# Antibody Fv designs against inositol-phosphate phosphatase

Target, inositol-phosphate phosphatase: MDMVQLEEEGIGYRDLSKALVLTEIGPKRDPATLKLFLSNMERLLHAKAHGVRVIGSSTLALCHLASGAADAYYQFGLHCWDLAAATVIIREAGGIVMDTSGGPLDLMSCRVVAAGTREMATLIARALQTINYGRDDEK

Starting Fv, numbered sequentially along each chain: VH: EVKLVESGGDLVKPGGSLKLSCAASGFTVEDSAMSWVRQTPDKRLEWVATILSGDGKTYYPDSVKGRFTISRDNAKNTLYLQIDSLKSEDTAIYFCARIELRYSFAYWGQGTSVTVSS VL: DIVMTQSPATLSVTPGDRVSLSCRASQTISNFLHWYQQKSHESPRLLIKFASRLMSGIPSRFSGSGSGSDFTLSINSVEPEDVGVYYCQNVNTRRLTFGGGTKLEIK

In silico complex, binder last:
Amino acid sequence: MDMVQLEEEGIGYRDLSKALVLTEIGPKRDPATLKLFLSNMERLLHAKAHGVRVIGSSTLALCHLASGAADAYYQFGLHCWDLAAATVIIREAGGIVMDTSGGPLDLMSCRVVAAGTREMATLIARALQTINYGRDDEK
Amino acid sequence: EVKLVESGGDLVKPGGSLKLSCAASGFTVEDSAMSWVRQTPDKRLEWVATILSGDGKTYYPDSVKGRFTISRDNAKNTLYLQIDSLKSEDTAIYFCARIELRYSFAYWGQGTSVTVSS
Amino acid sequence: DIVMTQSPATLSVTPGDRVSLSCRASQTISNFLHWYQQKSHESPRLLIKFASRLMSGIPSRFSGSGSGSDFTLSINSVEPEDVGVYYCQNVNTRRLTFGGGTKLEIK
């Protein structure tokens, strides 16, 4: 084992240990999209998340995050009005929202990560593969 | 590792003004909600200002609204508290703190002391 | 504003004792309450979020319970290093309020 590997093995994924992550299944149900959705759950579990839950309502999931019942939230395939609502809920509670790429929030992108800290949100974003739903401003 | 260092506390007369600074390292101040919390001589804690992540919306309690202004300089990675029209009841140690979700203060600076006395 | 009342003001104990610190809100706040410890000449330290969720690195002898308007911080076997002042924090709204503190001392 060389001396550089300690940083890579200790980074990020240890901070996901025991994190409860919430998500929702998006509107596309074709086999390729479902495979990406399930792959993202597997990637987070490999990063040592405590679990990945689908509640069936993005509003309820965001309320669970805001109340401390969960540690992070991500979703692909939500519309700009749901993304704007998520932003208000989480930022007003003192949290952060970002794009699933790790970059600044894009209201038209149909994707979001939310968490209590940028460090947690960044770790989630780095683990995810993008599920392409297009943009709300390009219908 | 997150670190917060306050400065700018001083002895001032009633009606005076003071600007407190909080130098941050280990994270970008724009990416977190940040607060100032003061501890009065009787050891009570009082929240006095919040700035949210992103667009920087701010909140204050009625006791300081109109007199206190929280701001940040993202280029210097520094949080500020402008304190105007100082009163004797503003005498306290002022802490800056980084907010985690639902206003938990997980990281605090060491505090800077403000004394308002004639 | 929501007034947070802590009792007792001071609690003197012997190492190994089980202790309970009380925090009461003037109106219901669900589980939107955090607990802090402040040792002499230090900044406050976050112990418990959301009434009962223990922060990483905090000893398991600490626990929190309650919801609504009545909350308890418990230490099941006090150690000498637990000396300090304990504060509860209401976070039901953005108008954050703290309790007056409970001083824990050994003797």
């Amino acid at each position: 084992m060389d001396m550089v590997q300690l940083e890579e093995e200790g980074i990020g994924y240890r901070d996901l240990s025991k994190a409860l992550v919430l998500t929702e299944i998006g509107p596309k149900r074709d086999p390729a999209t479902l495979k990406l959705f399930l792959s993202n759950m597997e990637r987070l579990l490999h990063a040592k998340a405590h679990g990945v839950r689908v509640i069936g309502s993005s509003t309820l999931a965001l309320c669970h995050l805001a109340s401390g019942a969960a540690d992070a939230y991500y979703q692909f395939g939500l519309h700009c009005w749901d993304l704007a609502a998520a932003t208000v809920i989480i930022r007003e509670a003192g949290g952060i929202v970002m794009d699933t790429s790790g970059g600044p929030l894009d209201l038209m992108s149909c994707r979001v990560v939310a968490a209590g800290t940028r460090e947690m949100a960044t770790l989630i974003a780095r683990a995810l593969q993008t599920i392409n739903y297009g943009r709300d401003d390009e219908k | 590792e997150v670190k917060l260092v306050e400065s700018g506390g001083d002895l001032v007369k009633p009606g005076g003004s003071l600007k407190l600074s909080c130098a941050a390292s280990g994270f970008t101040v724009e990416d977190s909600a940040m607060s100032w919390v003061r501890q009065t001589p009787d050891k009570r804690l009082e929240w006095v200002a919040t700035i949210l992540s992103g667009d920087g919306k701010t909140y204050y309690p009625d006791s300081v609204k109109g007199r206190f202004t929280i701001s940040r300089d993202n280029a210097k990675n520094t949080l500020y508290l402008q304190i105007d029209s100082l009163k004797s009841e503003d005498t306290a140690i002022y802490f800056c703190a980084r907010i985690e979700l639902r206003y938990s203060f997980a990281y605090w600076g060491q505090g800077t002391s403000v004394t308002v006395s004639s | 504003d929501i007034v947070m009342t802590q009792s007792p003001a001071t609690l003197s104990v012997t190492p190994g004792d089980r202790v309970s610190l009380s925090c009461r809100a003037s109106q219901t706040i669900s589980n939107f309450l955090h607990w802090y410890q402040q040792k002499s000449h230090e900044s406050p330290r976050l112990l418990i979020k959301f009434a009962s969720r223990l922060m990483s690195g905090i000893p398991s002898r600490f626990s929190g319970s309650g919801s609504g308007s009545d909350f308890t911080l418990s230490i099941n076997s006090v150690e000498p290093e637990d000396v300090g002042v304990y504060y509860c924090q209401n976070v039901n709204t953005r108008r954050l309020t703290f309790g007056g503190g409970t001083k824990l001392e050994i003797k």

All structures and effects on binding were computed, and none was measured.

## The heavy-chain loops and target residues 91–95

Heavy-chain G54Y+I99V improved predicted binding. In CDR-H2, G54 had only grazed target R91, whereas tyrosine packed against it, as a flat ring can against arginine. In CDR-H3, valine gave up most of I99's contact with target G94. Heavy-chain L101 gained a backbone hydrogen bond to G94 and packing on target G95, while heavy-chain A33 and S53 lost contacts with that loop. The edits' shares could not be separated, and both were kept.

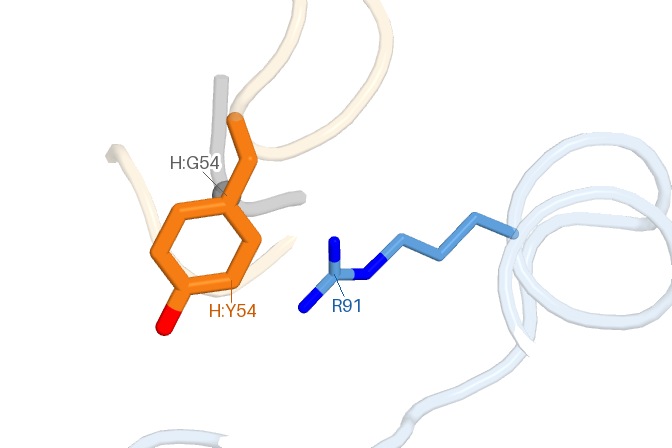
Heavy-chain G54Y beside target R91, with the old side chain gray, the new one orange and target residues blue. In every panel, a dashed line is a polar contact in that particular model; the discussion ignores those that don't recur across predictions.

With heavy-chain E100P+Y103V, predicted binding was greatly reduced. E100 had rested on target T117, near the like-charged E119, and Y103 had packed on target A93 and hydrogen-bonded to the backbone of E92. The variant could not be placed reliably. Either proline's constraint on CDR-H3 or the missing ring could have been responsible.

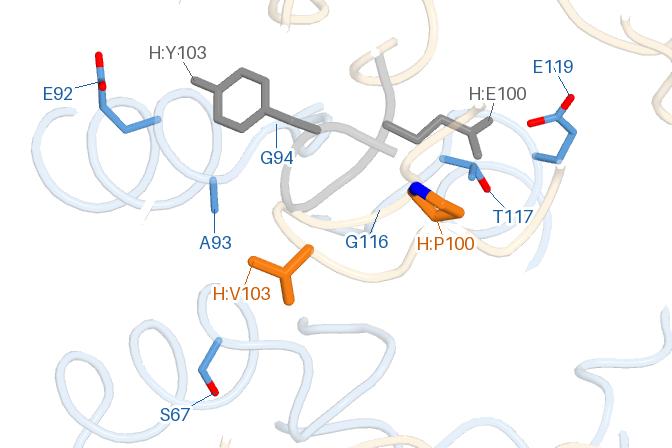
Heavy-chain E100P+Y103V with target E92, A93, T117 and E119.

Heavy-chain Y103F plus light-chain R94K left predicted binding essentially unchanged and was not kept. Phenylalanine lost the hydrogen bond but still packed on target A93, and the CDR-L3 lysine preserved the salt bridge to target E92. The tyrosine hydroxyl therefore seemed dispensable, at least in this pairing.

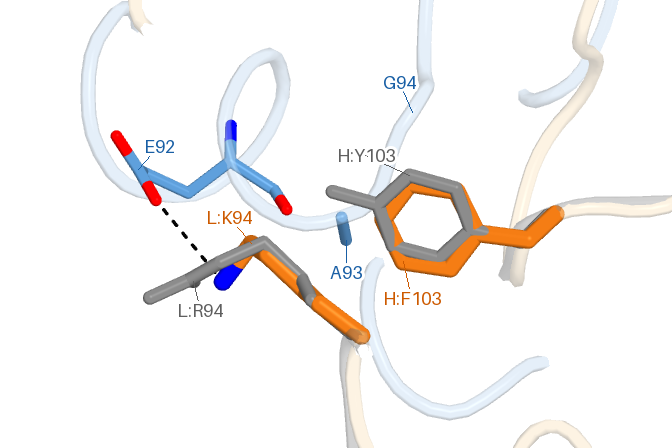
Heavy-chain Y103F and light-chain R94K with target E92, A93 and G94.

## The edges of the interface

Predicted binding improved with heavy-chain S32V, which joined the best design so far. The CDR-H1 serine had made only glancing contact with target I96 and R118. Valine packed on I96, probably because a branched, nonpolar side chain suited isoleucine better than a small hydroxyl did.

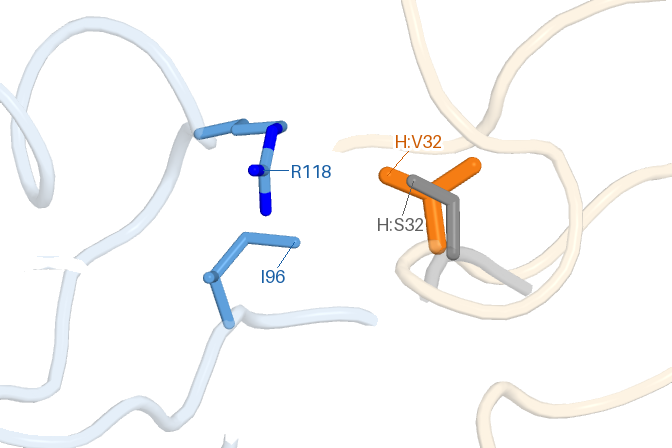
Heavy-chain S32V next to target I96 and R118.

Light-chain R53K+R95P made no appreciable difference to predicted binding and was set aside. The CDR-L2 lysine retained arginine's salt bridge to target D71, and position 95 in CDR-L3 had no lasting target contact in either form. Elsewhere, heavy-chain K57 gained a salt bridge to target E92, while heavy-chain V32 lost its packing on I96.

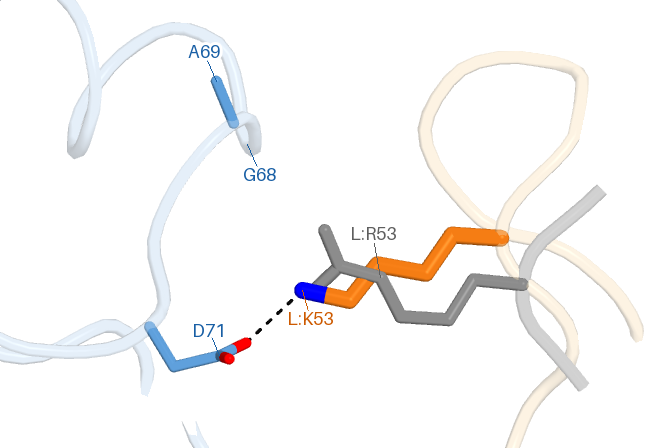
Light-chain R53K with target G68, A69 and D71.

Light-chain N92K also left predicted binding about where it was, so it was dropped. Neither asparagine nor lysine at this CDR-L3 position engaged the target consistently, and the added charge apparently found no partner.

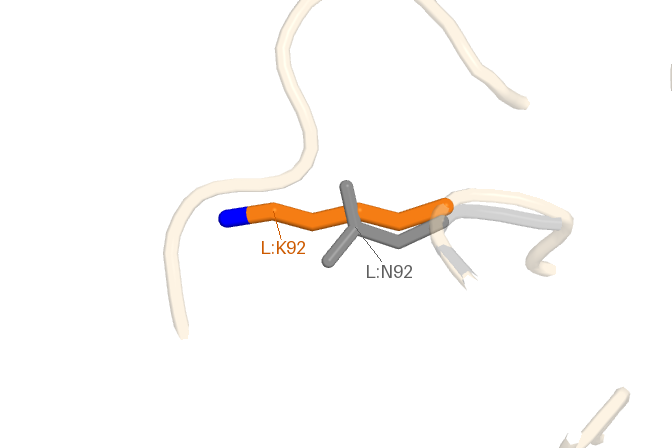
Light-chain N92K, with no target residue near enough to be drawn.

## CDR-H3 and the surrounding loops

Heavy-chain Y54E+R102P sharply reduced predicted binding. Y54 had packed on target R91, and R102 had made a backbone-to-backbone hydrogen bond with target A93. No dependable binding geometry emerged for the variant. Proline lacks an amide hydrogen and restricts the backbone, so it may have disrupted that pairing, but the ring at 54 was lost in the same design.

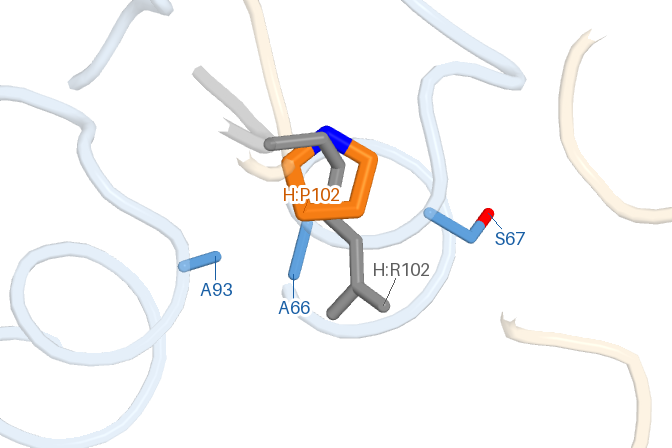
Heavy-chain R102P with target A66, S67 and A93.

Predicted binding was effectively unchanged by light-chain R95P alone, and the edit was not adopted here. Neither residue held a contact with the target. Heavy-chain D55 no longer sat close to the like-charged target E92, but this brought no evident benefit.

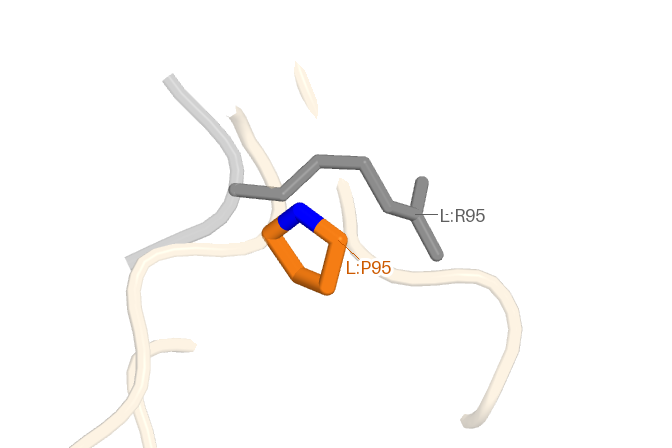
Light-chain R95P, with no target residue within drawing range.

Heavy-chain L101R caused a large reduction in predicted binding. Leucine had nestled among target L65, A66, A93, G95 and G116, with backbone hydrogen bonds to G94 and G116. With arginine, the complex could not be modelled with confidence. A long, charged side chain was probably a poor match for this largely nonpolar pocket.

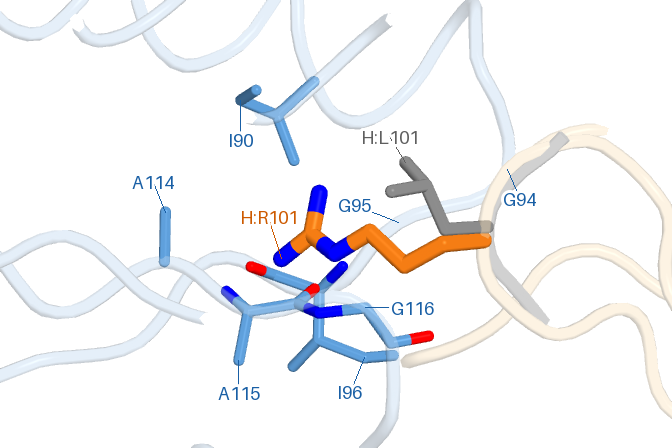
Heavy-chain L101R laid onto the earlier design's pose, with target I90, G94, G95, I96 and G116.

Heavy-chain L101S likewise reduced predicted binding greatly. Serine kept the packing and backbone bond at target G116, but lost the bond to G94 and the contacts with L65, A66, A93 and G95. It appeared too small and polar to fill the space that leucine had occupied.

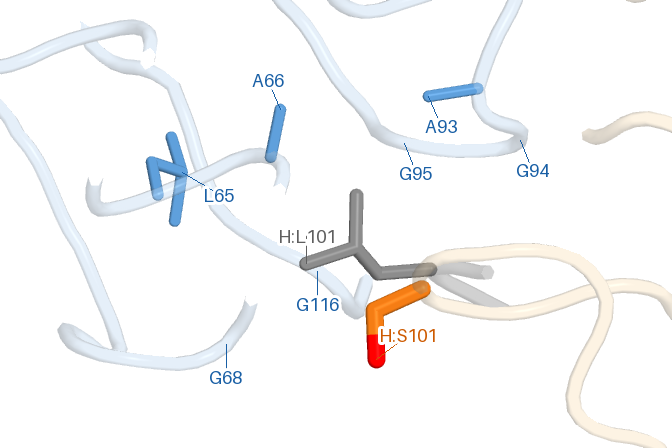
Heavy-chain L101S among target L65, A66, A93, G94, G95 and G116.

## The charged rim and CDR-L3

Combining heavy-chain K57Y with light-chain R53K reduced predicted binding by a wide margin. In CDR-H2, lysine and tyrosine both only brushed target E92, although K57 had formed a salt bridge with it in some other designs. Light-chain K53 traded the salt bridge with target D71 for a hydrogen bond to the backbone of G68. Since R53K had been tolerated earlier, losing the positive charge near E92 was a plausible cause, but K57Y was never tested alone.

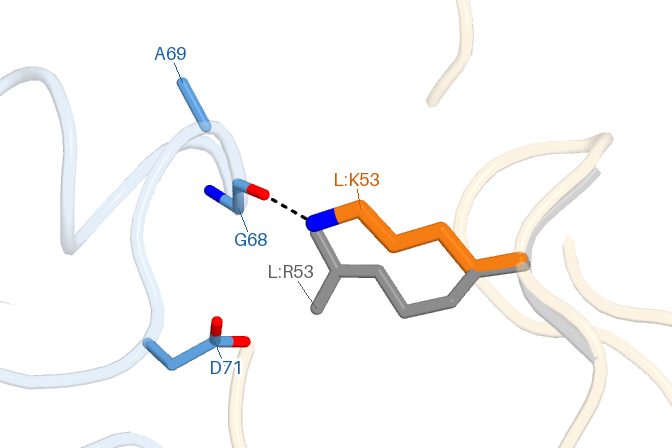
Light-chain R53K near target G68, A69 and D71.

Light-chain V91T+R95P improved predicted binding, and both edits were carried forward. Neither CDR-L3 position had a stable target contact before or after. R95P alone had made no difference, which pointed to V91T or the combination, perhaps acting through loop shape. Heavy-chain K57 regained its salt bridge to target E92 and heavy-chain D55 lost its proximity to that residue. Both shifts had also accompanied R53K+R95P without benefit, so the contacts did not explain the gain.

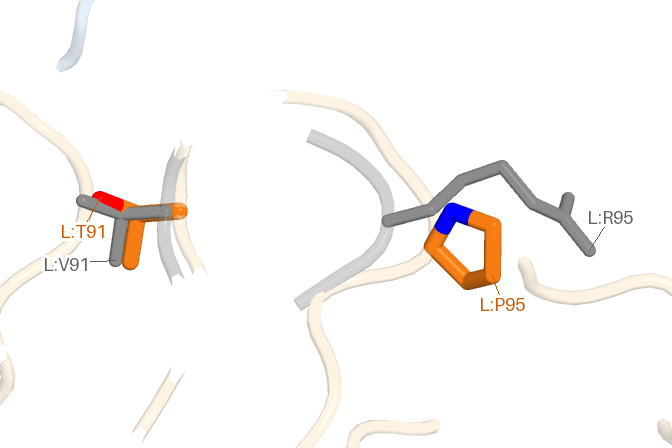
Light-chain V91T+R95P, with no target residue close enough to show.

## The pocket near target G116 and the flanking residues

For heavy-chain D31E+L101P, predicted binding was severely reduced. D31 in CDR-H1 had formed a salt bridge with target R118, and L101 had supplied pocket packing and backbone bonds to target G94 and G116. The variant yielded no trustworthy pose. Glutamate preserved the charge, whereas proline removed both leucine's side chain and its amide hydrogen, making L101P the likelier, though unproven, cause.

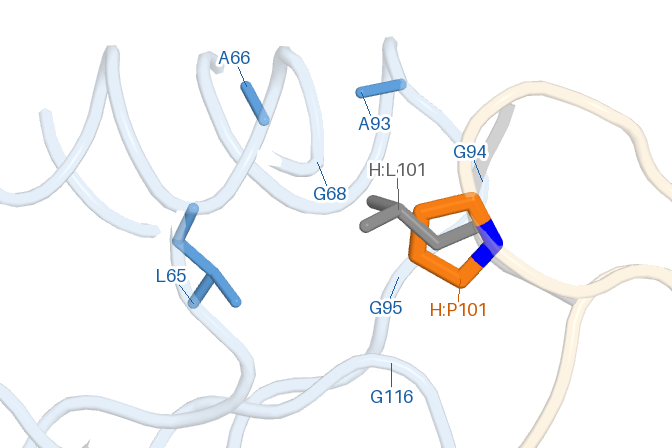
Heavy-chain L101P with target L65, A66, A93, G94 and G116.

Heavy-chain Y54L reduced predicted binding. Leucine still packed on target R91, so contact alone was apparently insufficient. Tyrosine's broad aromatic face may have offered stacking or a cation–π interaction that an aliphatic side chain could not.

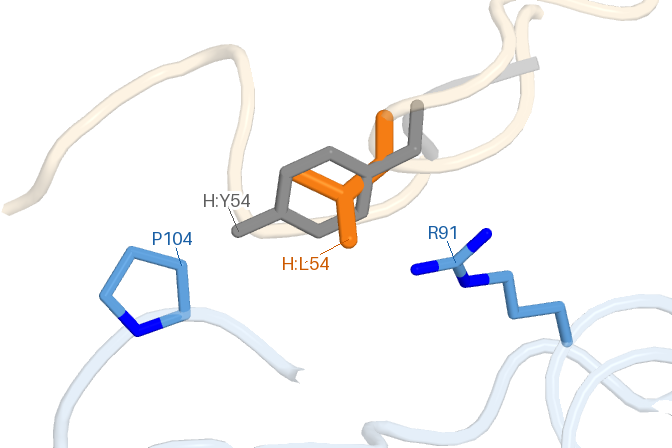
Heavy-chain Y54L beside target R91 and P104.

A large reduction in predicted binding followed heavy-chain Y59M+L101F. Methionine in CDR-H2 lost Y59's hydrogen bond to target E92. Phenylalanine retained leucine's packing and also reached target L65, I90 and G95, but it lost the backbone bond to G94. The larger ring may have displaced the loop, although its effect could not be separated from that of Y59M.

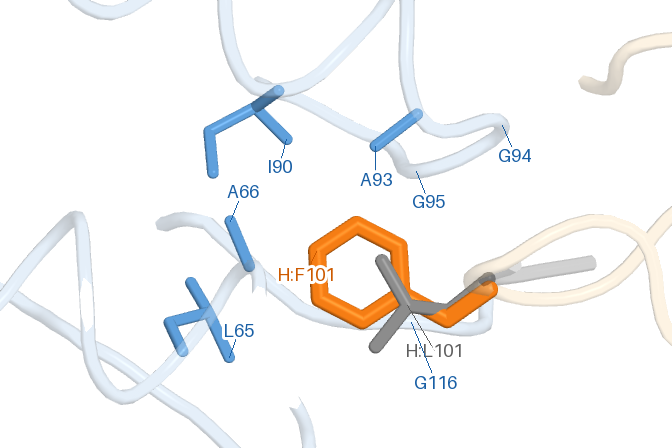
Heavy-chain L101F among target L65, A66, I90, A93, G94, G95 and G116.

On its own, light-chain R53K left predicted binding much the same and was not retained. Lysine reproduced both of arginine's contacts, the salt bridge to target D71 and the hydrogen bond to the G68 backbone. Either basic residue seemed adequate here.

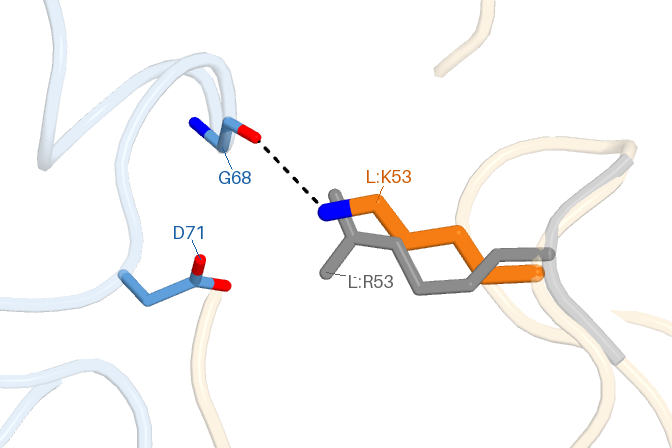
Light-chain R53K with target G68 and D71.

## What the target wants from a binder

The best design overall carried heavy-chain S32V+G54Y+I99V and light-chain V91T+R95P. Its interface was modelled with confidence, and its predicted binding was greatly improved over the start.

Its sequence: VH: EVKLVESGGDLVKPGGSLKLSCAASGFTVEDVAMSWVRQTPDKRLEWVATILSYDGKTYYPDSVKGRFTISRDNAKNTLYLQIDSLKSEDTAIYFCARVELRYSFAYWGQGTSVTVSS VL: DIVMTQSPATLSVTPGDRVSLSCRASQTISNFLHWYQQKSHESPRLLIKFASRLMSGIPSRFSGSGSGSDFTLSINSVEPEDVGVYYCQNTNTRPLTFGGGTKLEIK

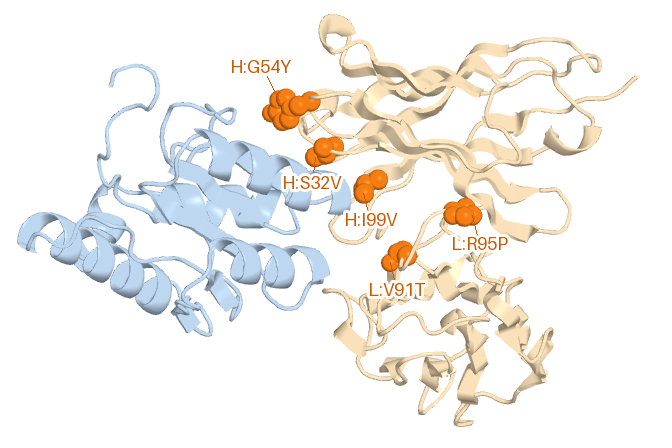
The whole final complex, with the target pale blue, the binder pale orange and side chains that differ from the start as orange spheres.

At the centre, the predictions favored leucine at heavy-chain 101, packed among target A66, A93 and G116, with CDR-H3 backbone bonds to A93, G94 and G116. Beside it, they favored tyrosine at heavy-chain 54 against target R91, valine at heavy-chain 32 against I96, and an aromatic ring at heavy-chain 103 against A93. Light-chain F32 and F50 lay against target S67 but were never varied.

Around the rim, the favored design matched the target's charges. Heavy-chain K57 and light-chain R94 paired with target E92, which also accepted a hydrogen bond from heavy-chain Y59. Heavy-chain D31 paired with R118, heavy-chain R98 with E119, and light-chain R53 with D71. Lysine appeared acceptable at both of these light-chain positions.

The predictions argued most directly against arginine or serine at heavy-chain 101 and leucine at heavy-chain 54. They also disfavored designs with proline at heavy-chain 100–102, phenylalanine at 101, or replacements for heavy-chain K57 or Y59, although each of those came with a second edit.